# Side-chain choices for an antibody against a Suillus luteus WD40 repeat protein

A tryptophan on a β-strand is the most distinctive residue of this binding site, with acidic loops on one side of it and a largely nonpolar run of strands on the other. The target was a WD40 repeat domain-containing protein from Suillus luteus UH-Slu-Lm8-n1, possibly a single domain of it, and the binder was an antibody Fv. Every structure and every effect on binding described here was computed, not measured.

Target sequence: MSQLIPSTTPIRTFEDREGKVMTVAIFPNRPRMVTGSDDKTLRLWDLETGVVLKKMEGHCSEVWALAVSRDGRMIASGDFDGQFIAWHGETGESLIT

Starting Fv: VH: QVQLVQSGAEVKKPGASVKVSCKASGFISEGDFIHWVRQAPGQRLEWMGWILPNYDLEIYDAKFQGRVTITRDTSASTAYMELSSLRSEDTAVYYCARSTVDRNAFDVWGQGTLVTVSS VL: DIVMTQSPDSLAVSLGERATINCKSSQSLSSSGSTARVLAWYQQKPGQPPKLLIYWNSNRASGVPDRFSGSGSGTDFTLTISSLQAEDVAVYYCKQGVVYFTFGGGTKVEIK

The two are predicted to dock like this:
Amino acid sequence: MSQLIPSTTPIRTFEDREGKVMTVAIFPNRPRMVTGSDDKTLRLWDLETGVVLKKMEGHCSEVWALAVSRDGRMIASGDFDGQFIAWHGETGESLIT
Amino acid sequence: QVQLVQSGAEVKKPGASVKVSCKASGFISEGDFIHWVRQAPGQRLEWMGWILPNYDLEIYDAKFQGRVTITRDTSASTAYMELSSLRSEDTAVYYCARSTVDRNAFDVWGQGTLVTVSS
Amino acid sequence: DIVMTQSPDSLAVSLGERATINCKSSQSLSSSGSTARVLAWYQQKPGQPPKLLIYWNSNRASGVPDRFSGSGSGTDFTLTISSLQAEDVAVYYCKQGVVYFTFGGGTKVEIK
């Protein structure tokens, strides 16, 4: 979440295909991450293969706040309208809006 | 009208743990967050984490990630905050507060619990 | 981590005069031209818990007098007390958040 080392990763190139990436969270204990974008979506990534596992839709504004729970089972996201959504960490399916 | 009532003041020695309770009276909906915020004497408010009780989802500030545990007892309408490995710097008033999903503002606060850590 | 920086640290204002409290975030809290709905303001008097004043950047909470107003966008936010009253002596905090939350350092308002 708070990593600020853009010079060591092509994240901008990798993420520019669908919109500007606003935020990133790394899962504990597995090679997986979730990104939030100004296109109002999240993406769940497999870091070993580089593929998108799930495009996660539901936000009505740019997704800029993101956390993965301590055990990796849940993703929490927030947008510029202050909307909060919780998601399953394994599937990327939404739980609440 | 919702009220949050916290457990009483505690005096602890370094290395101990403290568990503070926060009991809700009145209706707390399934979309309500319970936050924990502390304030050392003369210092700013410091957010520690929240729980969304109906989903067993807790998020913690990175500063407290390894020392804080927020839990709940739904049958008692009570949330708990446990802080371990206490140091003198943990001397503070600990507040619980409620927010709703659609506001993200802390509109109901507990009265605060003073935790004093001294040798 | 988003840092919220308040200025000034303390402010002395004559009764009936305007008090202006600034809060700056380390990154934008809104889209260009949009209000920052994640921003709130709190008032805290000695020995009391904080009290919500403003939510969604500019909306007064129930029971908050008209003299309190919030404004700003992007990284720069302001709480204004249009005509300071004696009961407004307190410390004021801005706060941002939707998932993680950060408070500003506080601004103490006193009567000059």

The prefixes H: and L: mark the antibody's heavy and light chains, and unprefixed residues belong to the target. Numbering runs sequentially along each chain and follows no antibody scheme.

In the starting model, L:Ile2, L:Leu29, L:Val38 and L:Val98 gathered around the tryptophan, Trp64, while H:Phe33, H:Trp50, H:Leu52 and CDR-L3 rested against Phe84. Each variant was built from the best design so far, called the baseline, and compared with it.

## CDR-L1 beside Glu62

L:S31G removed the side chain of a CDR-L1 serine that had only grazed Ser61, Glu62 and Phe80. Predicted binding was stronger, and this variant became the baseline. The glycine stayed in marginal contact with Glu62 and Phe80, but its neighbour L:Ser32 gained hydrogen bonds to Glu62 through both backbone and side chain. Glycine takes little room and allows backbone angles that other residues resist, so it probably let the loop present L:Ser32 to the glutamate.

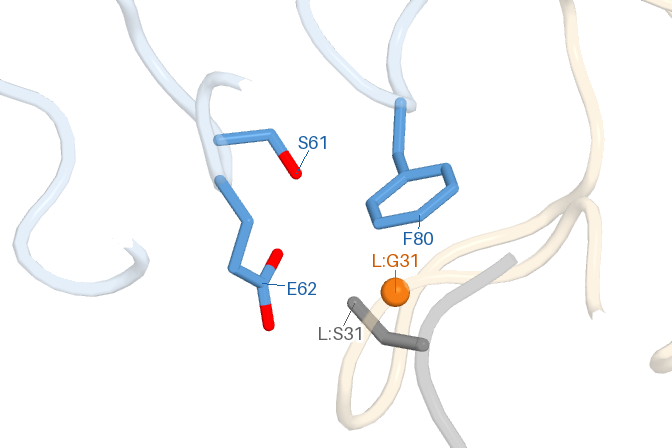
L:S31G is shown with the old side chain in gray, the new residue in orange, and the target's Ser61, Glu62 and Phe80 in blue. Only one of the repeated predictions is pictured each time, with dashes for its possible hydrogen bonds; some don't hold up in repeat predictions, and the text doesn't count them.

L:G31D put an aspartate in place of that glycine, at the fringe of Glu62 and Phe80. The result was a large predicted loss, and the glycine stayed. L:Asp31 lay against Phe80, but its carboxylate sat close to that of Glu62, and the hydrogen bonds from L:Ser32 disappeared. Charge repulsion may have contributed, along with the strain of fitting any side chain into this part of the loop.

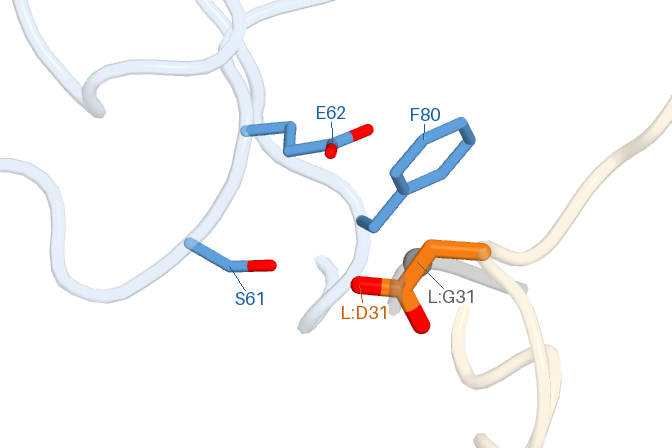
L:G31D is shown beside the target's Ser61, Glu62 and Phe80.

## The Phe84 patch and the light-chain loops

H:F33L/H:E58D changed a CDR-H1 phenylalanine that rested on Phe84 and a CDR-H2 glutamate with no consistent target contact. The pair was predicted to improve binding, and both substitutions were carried forward. H:Leu33 kept the contact with Phe84, and H:Asp58 just reached Arg70. Elsewhere, H:Leu57 picked up Ser69, while L:Val99 lost Phe84. An aliphatic side chain evidently could cover Phe84, but neither substitution was tried alone, so the gain belongs to the pair.

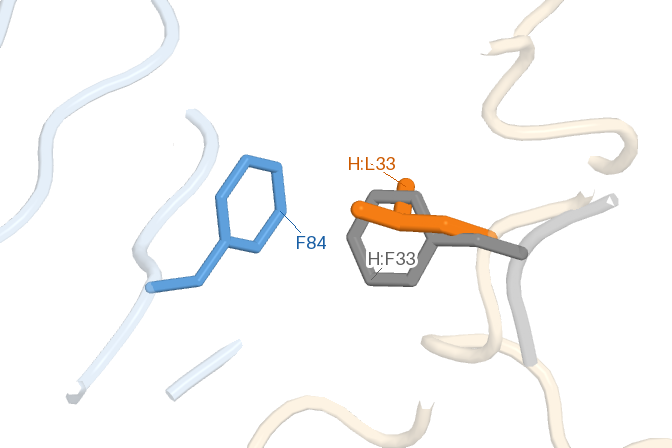
H:F33L is shown with the target's Phe84.

L:N57L replaced a CDR-L2 asparagine that had no regular partner on the target. Predicted binding was essentially unchanged, and the baseline was kept. The leucine found no partner either, which suggests that this position lay too far from the target for its polarity to matter.

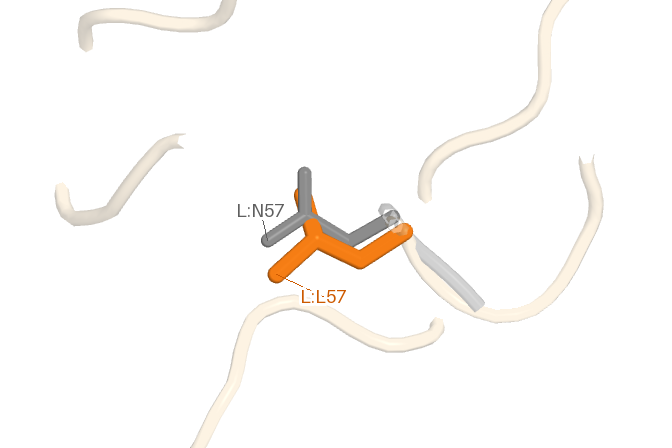
L:N57L is shown with no target residue near enough to draw.

H:L33F/L:G31S restored two starting residues, replacing the leucine on Phe84 and the glycine near Glu62 and Phe80. This combination was expected to reduce affinity and was dropped. H:Phe33 still met Phe84, L:Val99 regained it, and L:Ser31 made its own hydrogen bond to Glu62. However, the backbone bond from L:Ser32 to Glu62 was lost, as were the contacts of H:Leu52 with Ile96 and H:Leu57 with Ser69. The new interactions apparently did not repay those losses, though this variant could not divide the cost between its substitutions.

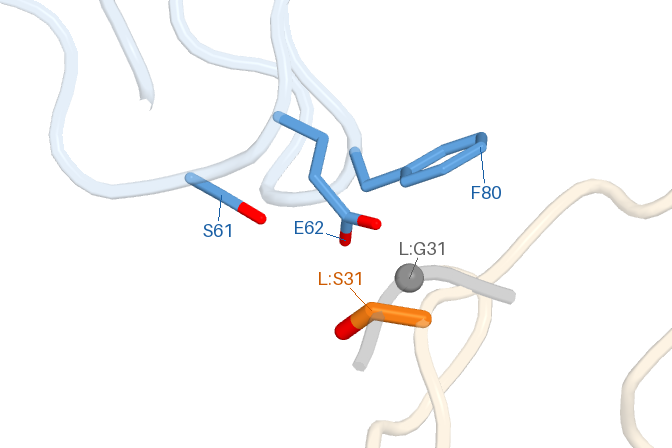
L:G31S is shown near the target's Ser61, Glu62 and Phe80.

L:S32Y/L:S34M enlarged two CDR-L1 serines. The first had bonded to Glu62 through its backbone, and the second had skimmed Ser61, Phe80 and Asp81. Predicted binding was far weaker, so neither substitution was kept. The variant could not be placed reliably on the target, leaving no trustworthy new contacts to interpret. Crowding of the loop is plausible, but only a guess.

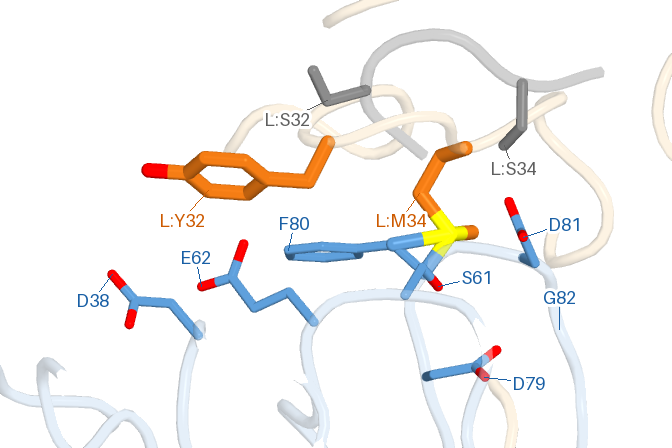
L:S32Y/L:S34M is shown with target residues including Ser61, Glu62, Phe80 and Asp81.

## The Ile96 edge and the surroundings of Phe80

H:E30I exchanged a CDR-H1 glutamate, in faint contact with Ile96, for isoleucine. It was predicted to impair binding and was set aside. H:Ile30 made no lasting contact with the target, so no hydrophobic pairing with Ile96 emerged. The contacts do not explain the loss beyond that.

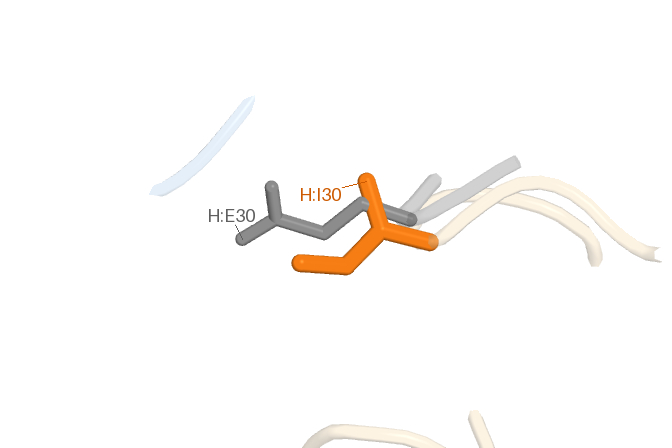
H:E30I is shown without target residues, none being close enough to draw.

L:V38R introduced arginine where a CDR-L1 valine had nestled against Trp64 and Phe80. A large predicted loss followed, and the valine was retained. The arginine touched Trp64 and Gly82 and hydrogen-bonded to the Phe80 backbone. L:Val99 also regained Phe84, and L:Tyr100 bonded to the Leu66 backbone. Against this, L:Ser32 lost its backbone bond to Glu62, and L:Arg37 came off Asp81. A long, charged side chain probably fitted poorly between the aromatic rings and displaced the rest of CDR-L1.

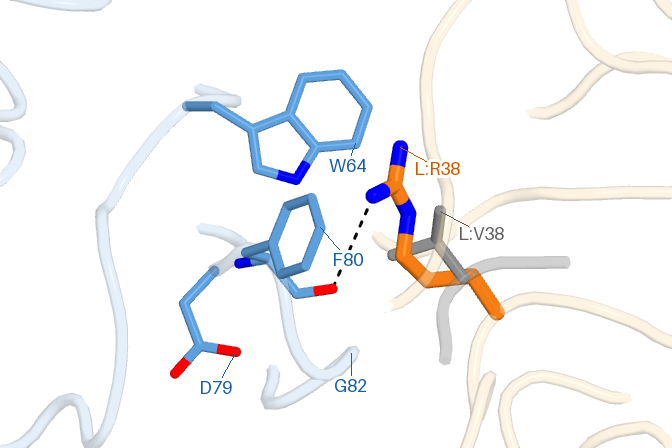
L:V38R is shown among the target's Trp64, Asp79, Phe80 and Gly82.

H:G31S added a small side chain to a CDR-H1 glycine that had brushed Ile96. It made no appreciable difference to predicted binding and was not adopted. The serine held no persistent contact, suggesting that this glycine, unlike the one in CDR-L1, contributed little.

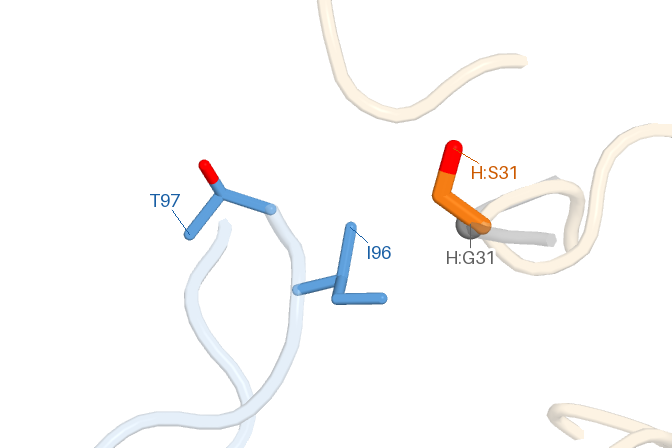
H:G31S is shown with the target's Ile96 and Thr97.

L:S34H altered the CDR-L1 serine at the margins of Ser61, Phe80 and Asp81. Expected affinity stayed about level, and the baseline stood. The histidine did not engage the target, and presumably found room toward the solvent.

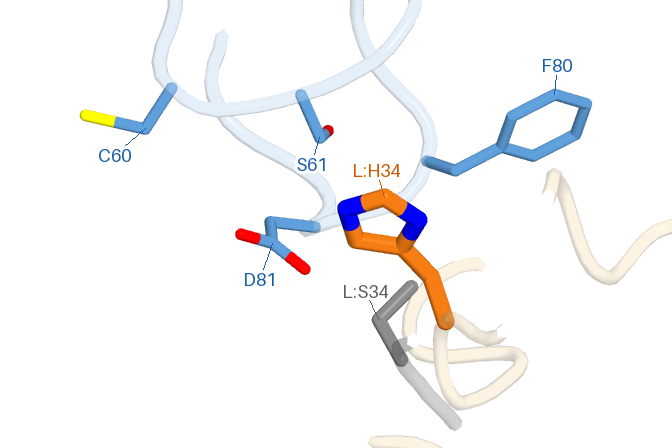
L:S34H is shown with the target's Cys60, Ser61, Phe80 and Asp81.

## CDR-H2 and the Glu62 side of CDR-L1

H:N54Y placed a tyrosine at a CDR-H2 position where asparagine had made no sustained contact. The prediction was neutral, so the asparagine remained. The tyrosine also stayed clear of the target, and its ring likely had no surface to bury.

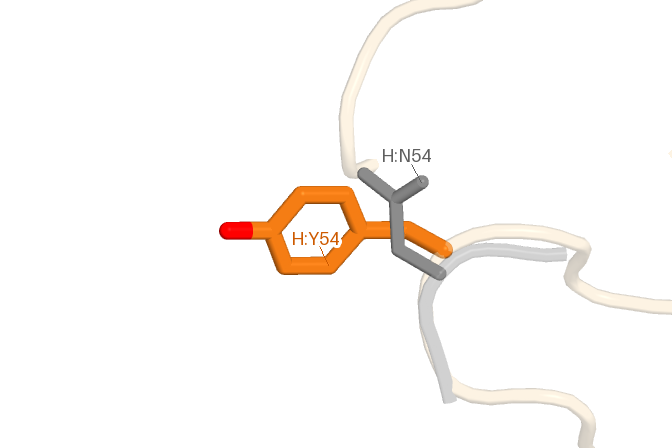
H:N54Y is shown with no target residue within drawing range.

L:G31R gave a long, positive side chain to the glycine position bordering Glu62 and Phe80. It was predicted to impair binding severely and was discarded. The arginine did form salt bridges with Glu62 and Asp81, lay along Glu62 and hydrogen-bonded to Ser61, but the backbone bond from L:Ser32 was lost again. With both charges faring badly here, loop geometry seemed more important than electrostatics.

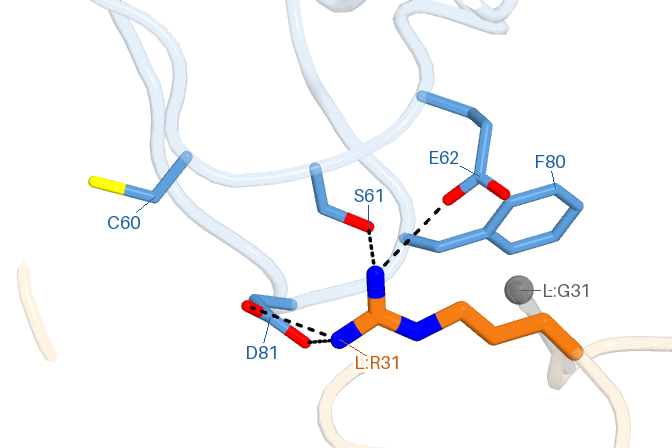
L:G31R is shown with the target's Cys60, Ser61, Glu62, Phe80 and Asp81.

L:L29V/L:G31L shortened a CDR-L1 leucine that by then only grazed Trp64 and Phe80, and put leucine in place of the glycine near Glu62 and Phe80. Predicted binding fell sharply, and the baseline was unchanged. No dependable bound arrangement emerged. Bulk at L:31 would fit the earlier pattern, but its effect cannot be separated from that of L:Val29.

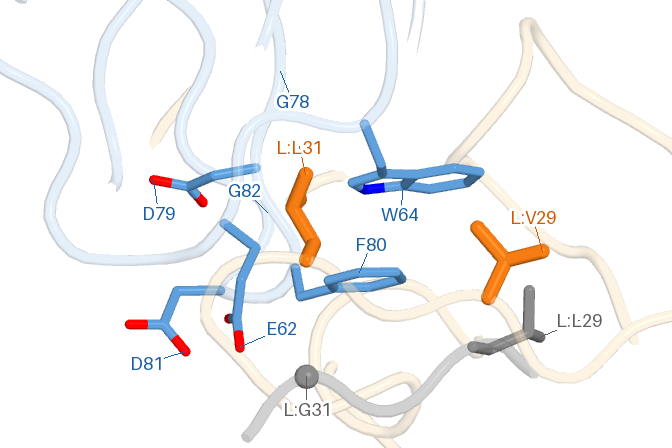
L:L29V/L:G31L is laid onto the earlier design's pose, with target residues including Glu62, Trp64, Phe80 and Asp81.

L:G31S, this time alone, returned serine to the glycine position beside Glu62 and Phe80. Predicted binding was weaker, and glycine was kept. The serine made only glancing contact with Ser61, Glu62 and Phe80, and L:Ser32 lost its backbone bond. Even a small, neutral side chain therefore appeared to disturb the loop, though at less cost than aspartate or arginine.

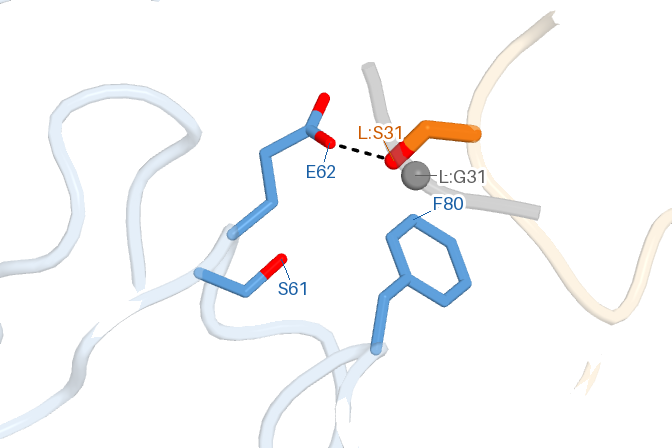
The single substitution L:G31S is shown with the target's Ser61, Glu62 and Phe80.

## CDR-H2 near Arg70 and Met74

H:D58L made a hydrophobic residue of the CDR-H2 aspartate that had just reached Arg70. This was expected to reduce affinity greatly, and the aspartate stayed. H:Leu58 associated with the N-terminus of the target sequence, touching Met1, Ser2 and Gln3 and forming backbone-to-backbone hydrogen bonds with Ser2 and Leu4. Chain ends are often mobile, so those contacts may have been worth little. An acidic residue near Arg70 may have been more useful, although so faint a contact hardly explains the size of the loss.

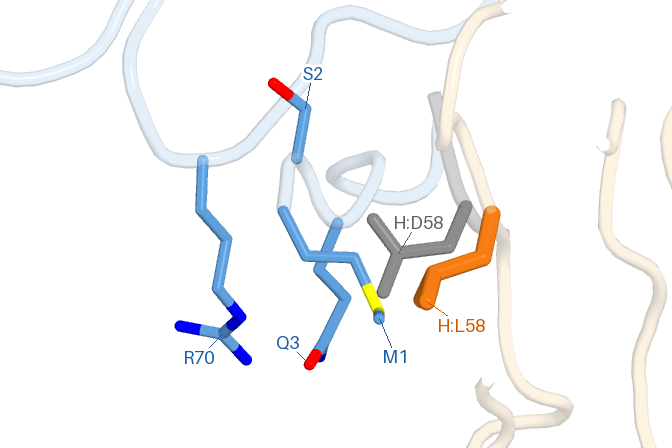
H:D58L is shown with the target's Met1, Ser2, Gln3 and Arg70.

H:D56N/L:T35V neutralized a CDR-H2 aspartate with no stable target contact and swapped the hydroxyl of a CDR-L1 threonine, lightly touching Phe80, for a methyl. The outcome was a predicted loss, and both were left behind. H:Asn56 remained out of contact and L:Val35 still only brushed Phe80, so the contacts reveal neither the cause nor the responsible substitution.

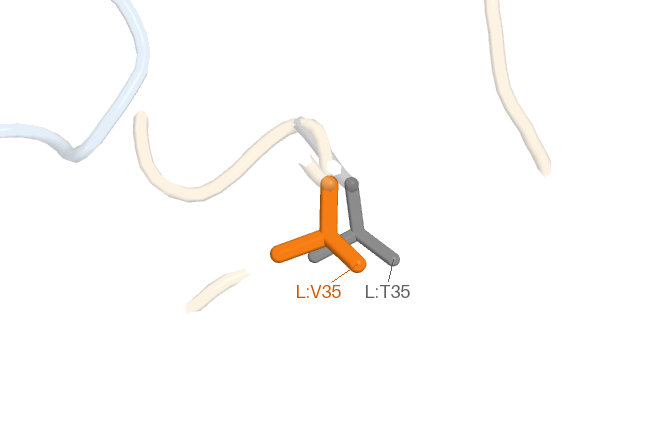
L:T35V is shown with no target residue close enough to include.

H:L57F put an aromatic ring in place of the CDR-H2 leucine that lay against Ser69 and Met74. The substitution was expected to enhance affinity and entered the baseline. H:Phe57 kept both contacts and extended to Ile75 and Ala76. Its broad, flat ring probably covered this nonpolar strand more fully than leucine could.

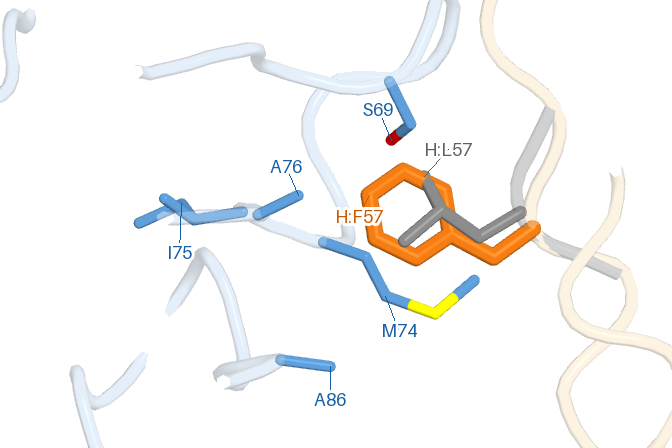
H:L57F is shown with the target's Ser69, Met74, Ile75, Ala76 and Ala86.

## The whole interface

The best design overall carried H:F33L/H:L57F/H:E58D/L:S31G. Its predicted binding was far stronger than that of the starting Fv, and its interface was modelled with confidence.

Final Fv: VH: QVQLVQSGAEVKKPGASVKVSCKASGFISEGDLIHWVRQAPGQRLEWMGWILPNYDFDIYDAKFQGRVTITRDTSASTAYMELSSLRSEDTAVYYCARSTVDRNAFDVWGQGTLVTVSS VL: DIVMTQSPDSLAVSLGERATINCKSSQSLSGSGSTARVLAWYQQKPGQPPKLLIYWNSNRASGVPDRFSGSGSGTDFTLTISSLQAEDVAVYYCKQGVVYFTFGGGTKVEIK

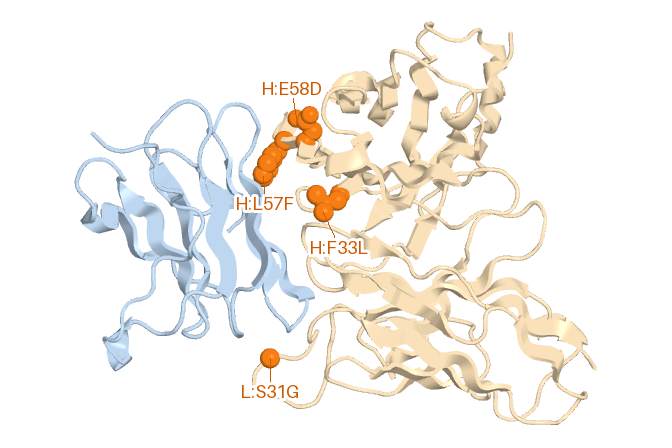
The final complex is shown with the target in pale blue, the binder in pale orange, and the side chains that differ from the start as orange spheres.

The predictions favor a binder that covers the target's strands with nonpolar side chains. Trp64 takes compact aliphatic residues at L:Ile2, L:Val38 and L:Val98, and Phe84 is covered by H:Leu33, H:Trp50, H:Val101 and L:Val98. Aromatic H:Phe57 and H:Tyr55 suit the surface around Met74, with H:Tyr55 and H:Leu52 reaching Ile96. L:Val99, L:Tyr100 and H:Ile59 fill in over Ala65 and Ala67. Hydrogen bonds to the target backbone, from H:Val101 to Phe84, H:Asn104 to Gly82 and H:Tyr55 to Leu95, complete this core, although most of these positions were never varied.

At the polar edges, the predictions favor glycine at L:31, a serine at L:32 free to bond with Glu62, and aspartate over leucine at H:58. They argue against a side chain at L:31 and against arginine at L:38, and they offer no reward for enlarging peripheral residues such as H:Asn54, L:Ser34 or L:Asn57. Above all, they disfavor extra contacts, even salt bridges, that come at the expense of the backbone bond between L:Ser32 and Glu62.